User: A methionine on a helix of the target, sirohydrochlorin cobaltochelatase from Eubacteriales, lies beneath the helix of a designed 63-residue minibinder.

The target sequence: MKEKKAILVVSFGTSYLDTLDKTIGAIERKIAAMYPDYRVYRAFTSQMIVKKLKRTRQIEVDTVKEALNRMAADGIEQVIVQPTHVINGIENDRMMDDLMEQMDAFQKIRVGKPLLNSVDDYKKAIHAVMSEVELQEDEMLVLMGHGTEHHANAAYPTLEYTFHTLGYQQVLVGTVESFPELKNVLAKLKISGKKKVLLMPFMIVAGDHAQNDMAGEEDSWMSELTEEGYEVRAQIRGLGEMEGIQNLFLEHIEEVM

The starting binder: MSRFKIRDSDDPDDPLTIERRDEGGGALIVRYRGAELVLPLSLDPEIEYRAARTFYRKVRARR

In silico complex, binder last:
Amino acid sequence: MKEKKAILVVSFGTSYLDTLDKTIGAIERKIAAMYPDYRVYRAFTSQMIVKKLKRTRQIEVDTVKEALNRMAADGIEQVIVQPTHVINGIENDRMMDDLMEQMDAFQKIRVGKPLLNSVDDYKKAIHAVMSEVELQEDEMLVLMGHGTEHHANAAYPTLEYTFHTLGYQQVLVGTVESFPELKNVLAKLKISGKKKVLLMPFMIVAGDHAQNDMAGEEDSWMSELTEEGYEVRAQIRGLGEMEGIQNLFLEHIEEVM
Amino acid sequence: MSRFKIRDSDDPDDPLTIERRDEGGGALIVRYRGAELVLPLSLDPEIEYRAARTFYRKVRARR
Repeated sequence: MKEKKAILVVSFGTSYLDTLDKTIGAIERKIAAMYPDYRVYRAFTSQMIVKKLKRTRQIEVDTVKEALNRMAADGIEQVIVQPTHVINGIENDRMMDDLMEQMDAFQKIRVGKPLLNSVDDYKKAIHAVMSEVELQEDEMLVLMGHGTEHHANAAYPTLEYTFHTLGYQQVLVGTVESFPELKNVLAKLKISGKKKVLLMPFMIVAGDHAQNDMAGEEDSWMSELTEEGYEVRAQIRGLGEMEGIQNLFLEHIEEVM
Repeated sequence: MSRFKIRDSDDPDDPLTIERRDEGGGALIVRYRGAELVLPLSLDPEIEYRAARTFYRKVRARR
């Protein structure tokens, strides 16, 4: 009886509707198609984005608590909670706190992993990204993650290390808000001897950070690297648009199903 | 692949069971009175601990 089983897809969210459709929406649609016995629900962890969508677009999106309450009211008994986060960071912790408040509403609760959890996840995510990337000769790929004060920020240096272990020496990883910073990436670029850089976000949704902090006209990674003499191009494309990334979330659902 | 179980219950006839599954990056399976919680193993075990403890308390309160 499929009406008693649900998958709650939990995302940070975005107010950019085209981006939402291509990333979070694409993941949600693929989940719904693969698991027709499950009802699919959406929740955003960012209350600011939820309020913005309501105010500016008249679009309603549940918070995690609201979605869980509605699922209980709808008679759902078995829940798989699948985040679309990159790491086990602050947003994952908040999702878990909200889930803990509602645990008594469901007979079975299963929680899926964010994108990067095990070494195997890193390898699969790297393959998914590199299958979508075409580097020119003399070009380094620079990935920009969000970064966090949370200890899970260790994932970003680990990602770079894993790229290099797999033979992708031409890939560097940095973050907007934490370590590695742009200055750390620049130091490695100088050592590489390469003259060209492709910038891409390492984020599920390519939103404000990718458009402004990465590829903006001023005070961006693009502008700073250009001032340092590099030939820089950018691809403003979220990980959630990539089929291999979408499939990895499906694998994480399957692992707890 | 390895599997182990930990039993910790105040009522031996109605045990709380905790099983570790190693497949798929690892998971913690908590069962009590027919209810089930499955958590992925991660680098932050405090979250798994709090979730398992909360689950146990809430299911126990379901008289």

How do they fit together?

Advisor: All structures and outcomes here are computed rather than measured, with each replacement's effect inferred from how a predictive model rates the interface. That methionine is the target's Met100, covered by the binder's Arg50, Ala51 and Thr54. Alongside, the binder's fourth strand pairs with the target through backbone hydrogen bonds from Glu36 and Val38 to target Gln107, Ile109 and Val111. Each step is compared with the running best, initially this design.

User: What happens with glutamate in place of Gly25 and leucine in place of Val38 in the binder?

Advisor: The pair is computed to be neutral and is not kept. In its loop, Glu25 gains a salt bridge to target Lys113 and hydrogen bonds to Asn117 and Ser118, but repulsion from the target's nearby Asp121 and Glu255 may offset them. Leu38 reproduces valine's contacts.

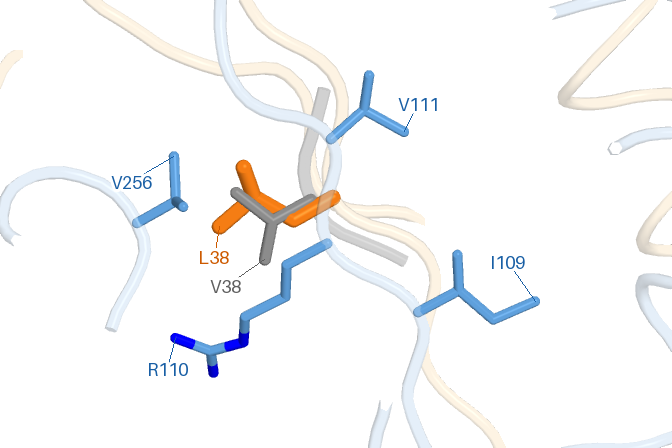
Leucine (orange) in place of Val38 (gray), with target Ile109, Arg110, Val111 and Val256 in blue. Throughout, dashed lines are the polar contacts of just the one model drawn; the text goes by what most predictions agree on, which may be fewer bonds.

User: And methionine in place of Asp44?

Advisor: This is computed to be strongly unfavorable, so it is dropped. The loop aspartate only grazes target His150 and His151, and the variant cannot be placed reliably on the target. Such faint contacts do not explain the loss.

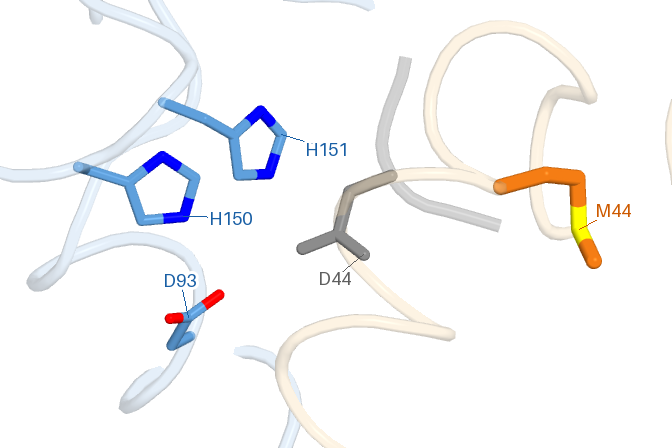
Methionine in place of Asp44, near target Asp93, His150 and His151.

User: What about arginine in place of Leu37?

Advisor: Arginine is computed to be strongly unfavorable, and leucine stays. From the pairing strand, Leu37 nestles against target Met103 and Ile109, whereas the variant has no dependable binding position. A charged group probably suits this nonpolar patch poorly.

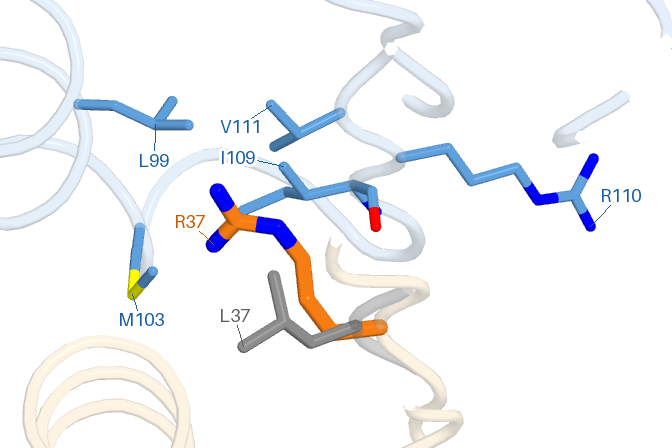
Arginine in place of Leu37, overlaid on the earlier pose beside target Leu99, Met103 and Ile109.

User: Suppose we have serine in place of Gly24, tyrosine in place of Gly34 and aspartate in place of Glu36?

Advisor: Together they are computed to be strongly unfavorable and are discarded. The backbones of loop residues Gly24 and Gly34 hydrogen-bond to target Lys113 and Gln107 respectively, while Glu36 forms a salt bridge with target Arg110. The variant's placement is uncertain. Lost glycine flexibility or aspartate's shorter reach could matter, but neither is isolated.

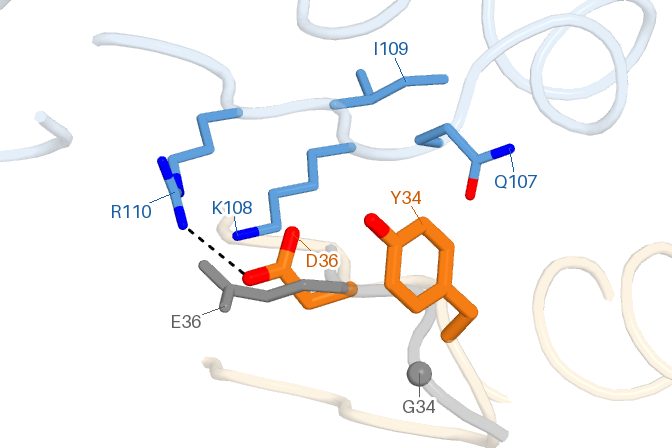
Aspartate in place of Glu36 and tyrosine in place of Gly34, with target Gln107 through Arg110.

User: How does phenylalanine in place of Ala35 fare?

Advisor: It is computed to be favorable, giving a new running best. Alanine, on the pairing strand, hardly reaches target Gln107, while the ring lies against both Phe106 and Gln107. The added packing seems to outweigh the hydrogen bonds that binder Lys58 and Arg62 lose to the backbones of target Glu101 and Phe106.

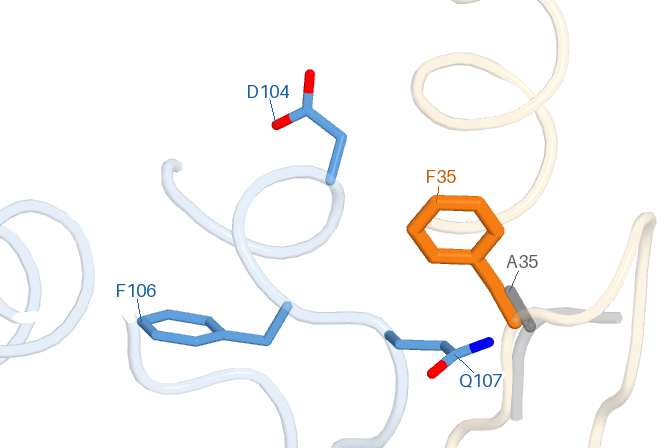
Phenylalanine in place of Ala35, with target Asp104, Phe106 and Gln107.

User: What follows from isoleucine in place of Phe35 and isoleucine in place of Val38?

Advisor: The step is computed to be strongly unfavorable and is set aside. Phe35 rests on target Phe106 and Gln107, and Val38 on target Arg110, but no trustworthy complex emerges once both change. A branched side chain may substitute poorly for the flat ring, though this step alone cannot separate the replacements.

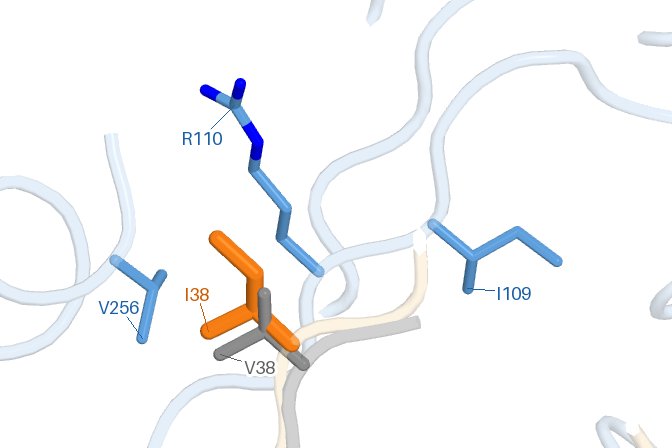
Isoleucine in place of Val38, near target Ile109, Arg110 and Val256.

User: And methionine in place of Phe35, tyrosine in place of Leu39 and serine in place of Thr54?

Advisor: This set is computed to be strongly unfavorable, so the running best stands. Met35 touches target Asp104 and Gln107 but leaves Phe106. On the same strand, Tyr39 keeps target Val111 and adds Met96. In the helix, Ser54 hydrogen-bonds to the backbone of target Met100 but loses Met103. Binder Ile47 also parts from target Asp93 and Met96, and binder Ala51 from target Met100, suggesting that the combination unseats the helix.

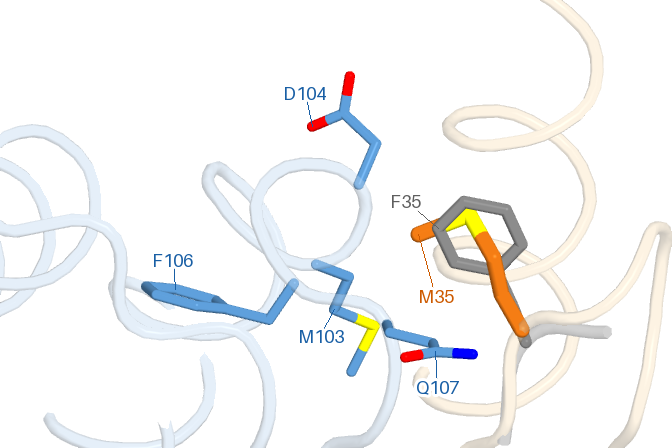
Methionine in place of Phe35, with target Met103, Asp104, Phe106 and Gln107.

User: What about tyrosine in place of Phe35 with isoleucine in place of Val38?

Advisor: That is computed to be neutral and is not adopted. Tyrosine preserves the packing against target Phe106 and Gln107, Ile38 keeps the strand pairing, and binder Arg62 gains a salt bridge to target Asp104. Since Ile38 is tolerated here, the earlier loss with two isoleucines probably stems from position 35.

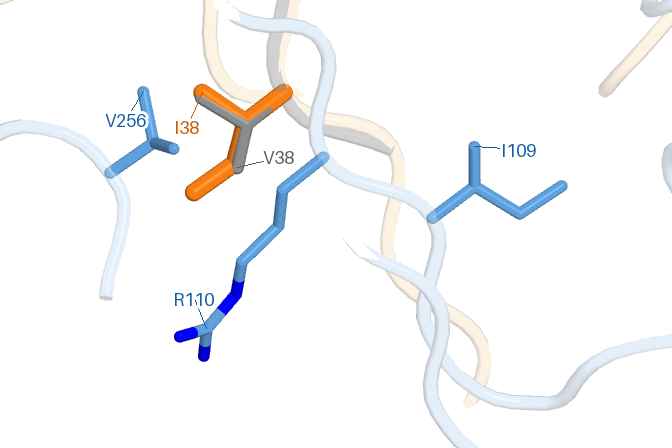
Isoleucine in place of Val38, beside target Ile109, Arg110 and Val256.

User: How about asparagine in place of Gly24 and leucine in place of Ala27?

Advisor: The pair is computed to be favorable, and both carry forward. Asn24 trades glycine's backbone hydrogen bond to target Lys113 for packing against Glu255. On the third strand, where alanine makes no lasting contact, Leu27 brushes target Glu255 and Val256. Either or both may help by extending coverage of that target helix.

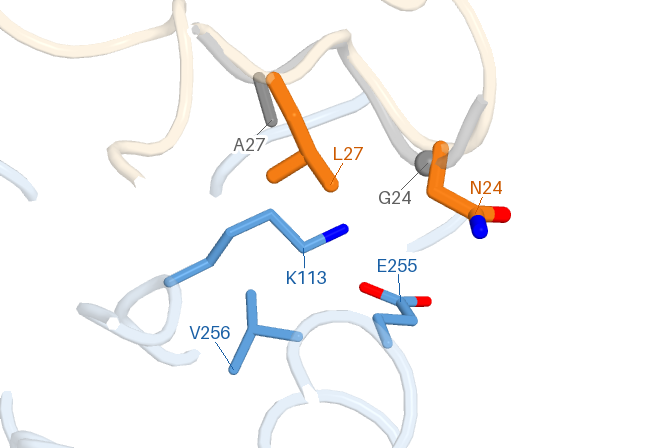
Asparagine in place of Gly24 and leucine in place of Ala27, with target Lys113, Glu255 and Val256.

User: And threonine in place of Asn24?

Advisor: Threonine is computed to be neutral, so asparagine remains. Both small polar residues lean on target Glu255. The backbone hydrogen bond to target Lys113 returns without evident benefit.

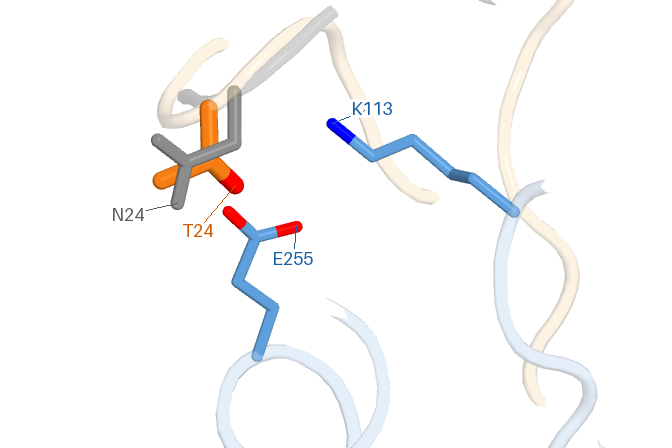
Threonine in place of Asn24, with target Lys113 and Glu255.

User: What comes of isoleucine in place of Val38, proline in place of Asp44 and valine in place of Ala52?

Advisor: The combination is computed to be favorable and becomes the running best. Ile38 retains valine's backbone bonds and its packing against target Arg110. Asp44 by now hydrogen-bonds to target His151, whereas proline only skims Asn88, Asp93 and His151. Helix position 52 has no stable target contact either way. The contacts do not explain the gain. Proline might stiffen the loop, but no single replacement can be credited.

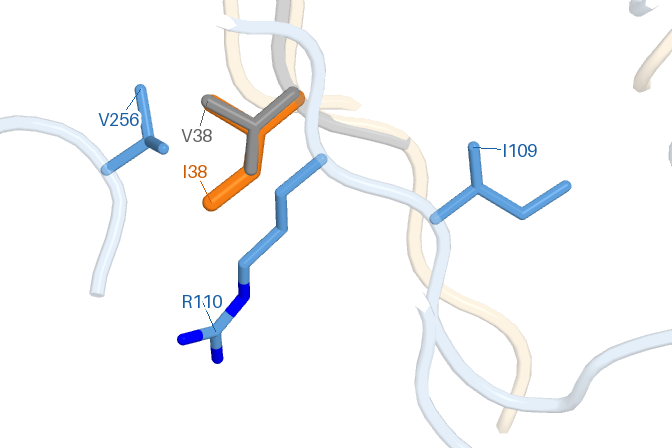
Isoleucine in place of Val38, alongside target Ile109, Arg110 and Val256.

User: What about methionine in place of Phe35 with arginine in place of Leu37?

Advisor: This step is computed to be unfavorable, and neither is retained. Arg37 keeps leucine's partners and hydrogen-bonds to the target backbone at Met103, Ala105, Phe106 and Gln107. However, Met35 scarcely reaches the surface the ring covers, and binder Ala51 and Thr54 lose target Met100 and Met103 respectively. The new bonds apparently fail to repay the lost packing and the cost of sheltering a charge.

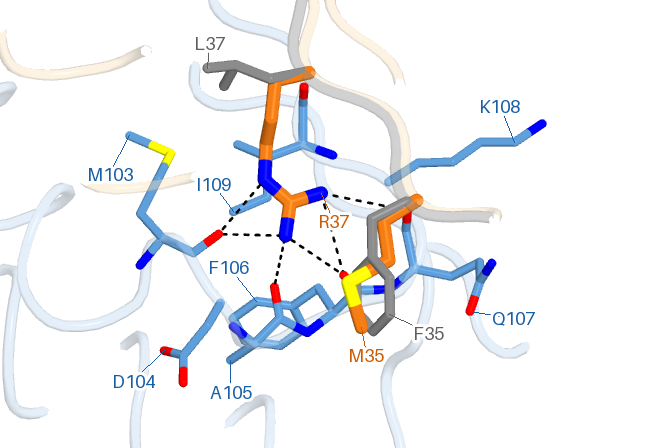
Arginine in place of Leu37 and methionine in place of Phe35, with target Met103 through Ile109.

User: How does asparagine in place of Asp14 do?

Advisor: It is computed to be neutral and is left out. Neither loop residue engages the target, although binder Asn24 picks up a hydrogen bond to the backbone of target Glu255.

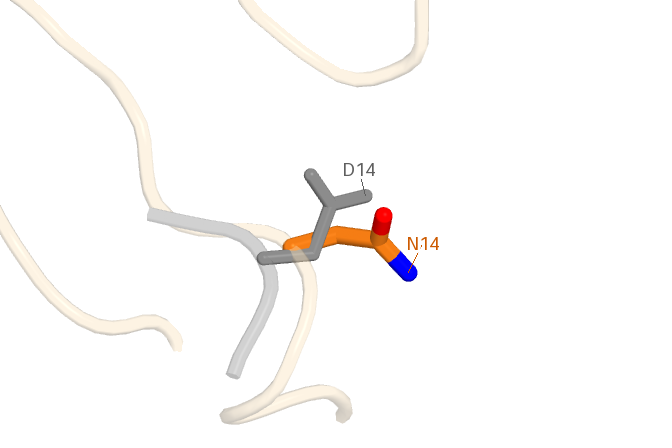
Asparagine in place of Asp14, with no target residue close enough to draw.

User: And glutamate in place of Lys5?

Advisor: The charge reversal is computed to be neutral, so lysine stays. This first-strand position has no persistent target contact with either charge.

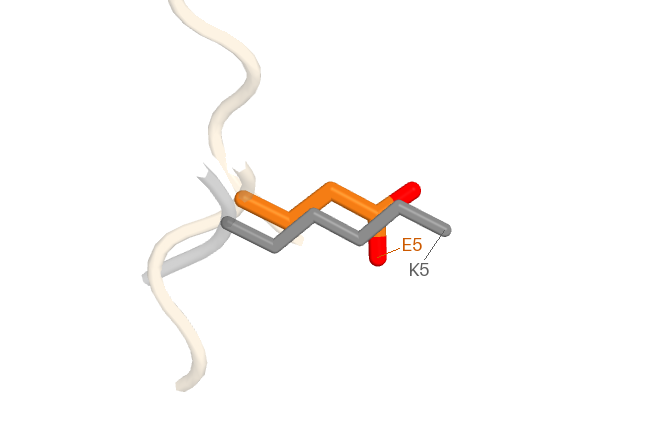
Glutamate in place of Lys5, with no target residue nearby.

User: What of asparagine in place of Asp14, isoleucine in place of Val30 and isoleucine in place of Leu39?

Advisor: They are computed to be neutral together and are not carried forward. Position 14 and third-strand position 30 stay off the interface. Ile39 meets target Val111 as the similarly nonpolar leucine does, while binder Ala51 loses target Met100 at no apparent net cost.

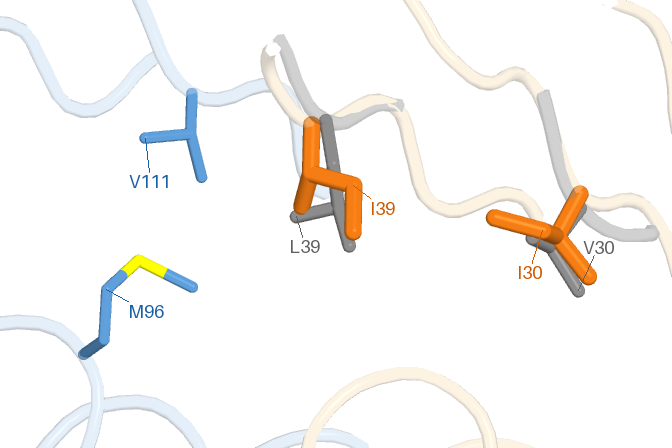
Isoleucine in place of Leu39 and of Val30, with target Met96 and Val111.

User: What about proline in place of Ser9?

Advisor: Proline here is computed to be neutral, leaving the running best unchanged. This loop position lies away from the target before and after.

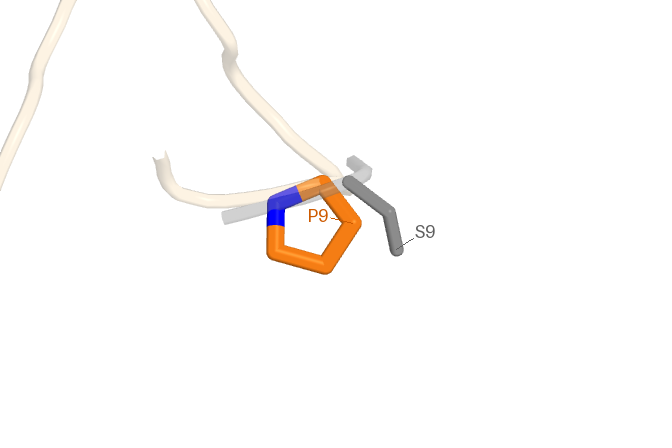
Proline in place of Ser9, with no target residue in range.

User: And tyrosine in place of Leu28?

Advisor: That replacement is computed to be neutral and is not kept. Neither side chain makes lasting contact with the target from this spot on the third strand.

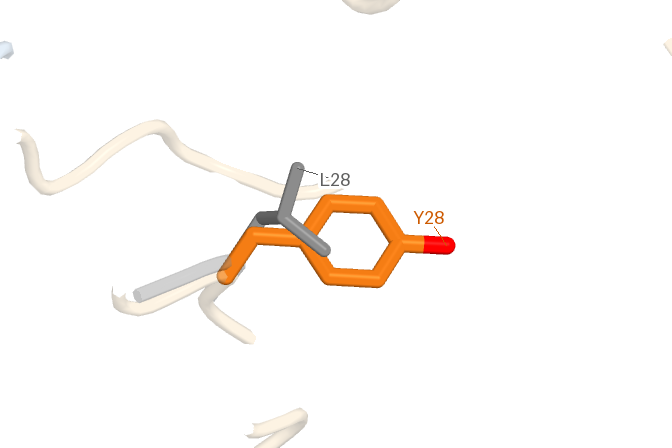
Tyrosine in place of Leu28, with no target residue near enough to show.

User: What happens with tyrosine in place of Leu37, glutamate in place of Pro40 and serine in place of Leu43?

Advisor: The set is computed to be strongly unfavorable and is dropped. Leu37 covers target Met103 and Ile109, Pro40 on the same strand meets target Val111 and Lys113, and loop residue Leu43 covers target Met96. The variant finds no convincing placement. Adding polarity over this largely nonpolar surface is a likely cause, though each replacement's share is unknown.

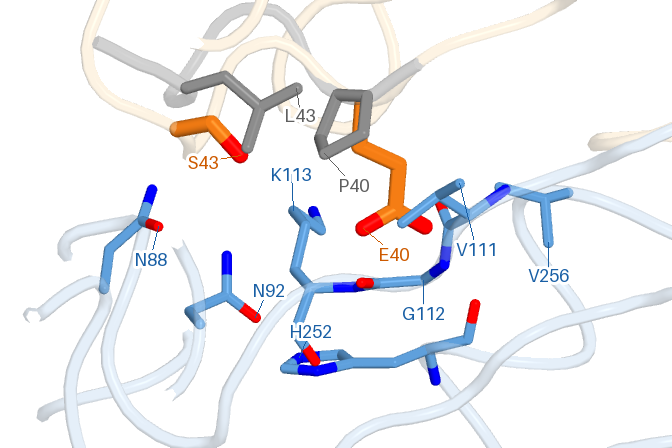
Glutamate in place of Pro40 and serine in place of Leu43, overlaid on the earlier pose near target Asn88, Asn92, Val111 and Lys113.

User: Which design comes out best overall?

Advisor: It is the binder carrying Asn24, Leu27, Phe35, Ile38, Pro44 and Val52, which is computed to be far more favorable than the start.

Its sequence: MSRFKIRDSDDPDDPLTIERRDENGGLLIVRYRGFELILPLSLPPEIEYRAVRTFYRKVRARR

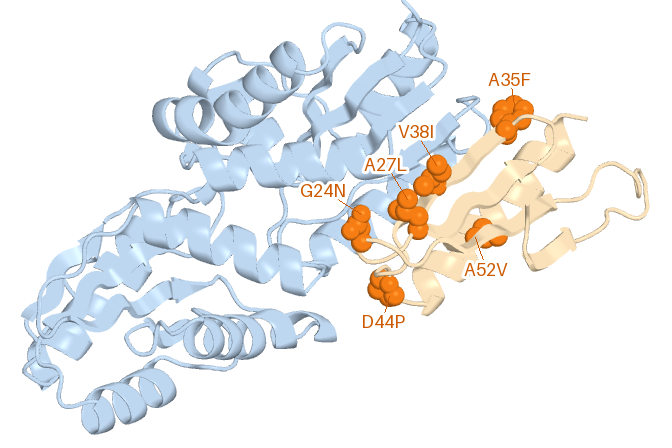
The final complex, with the target pale blue, the binder pale orange and side chains that differ from the start as orange spheres.

User: What does this target want from a binder?

Advisor: The predictions favor a strand that pairs with target Gln107, Ile109 and Val111 through binder positions 36 and 38. Along it, they favor an aromatic ring at 35 against target Phe106, leucine at 37 against target Met103 and Ile109, and aliphatic side chains at 38 and 39, where conservative swaps appear tolerated. The best design also keeps Glu36 opposite target Arg110, Pro40 on target Val111 and a small polar residue at 24 beside target Glu255.

Beyond the strand, binder Leu43, Ile47, Ala51, Thr54 and Phe55 cover the target's Met96, Met100 and Met103. Binder Arg50 adds a salt bridge to target Asp97, and binder Ser42 hydrogen-bonds to target Asn88 and Asn117.

The predictions disfavor arginine at 37 and methionine at 44. They also disfavor combinations that remove the ring at 35, make the nonpolar contacts polar, or shorten Glu36 while replacing Gly24 and Gly34. Overall, they favor preserving strand pairing and nonpolar packing over simply adding hydrogen bonds or salt bridges.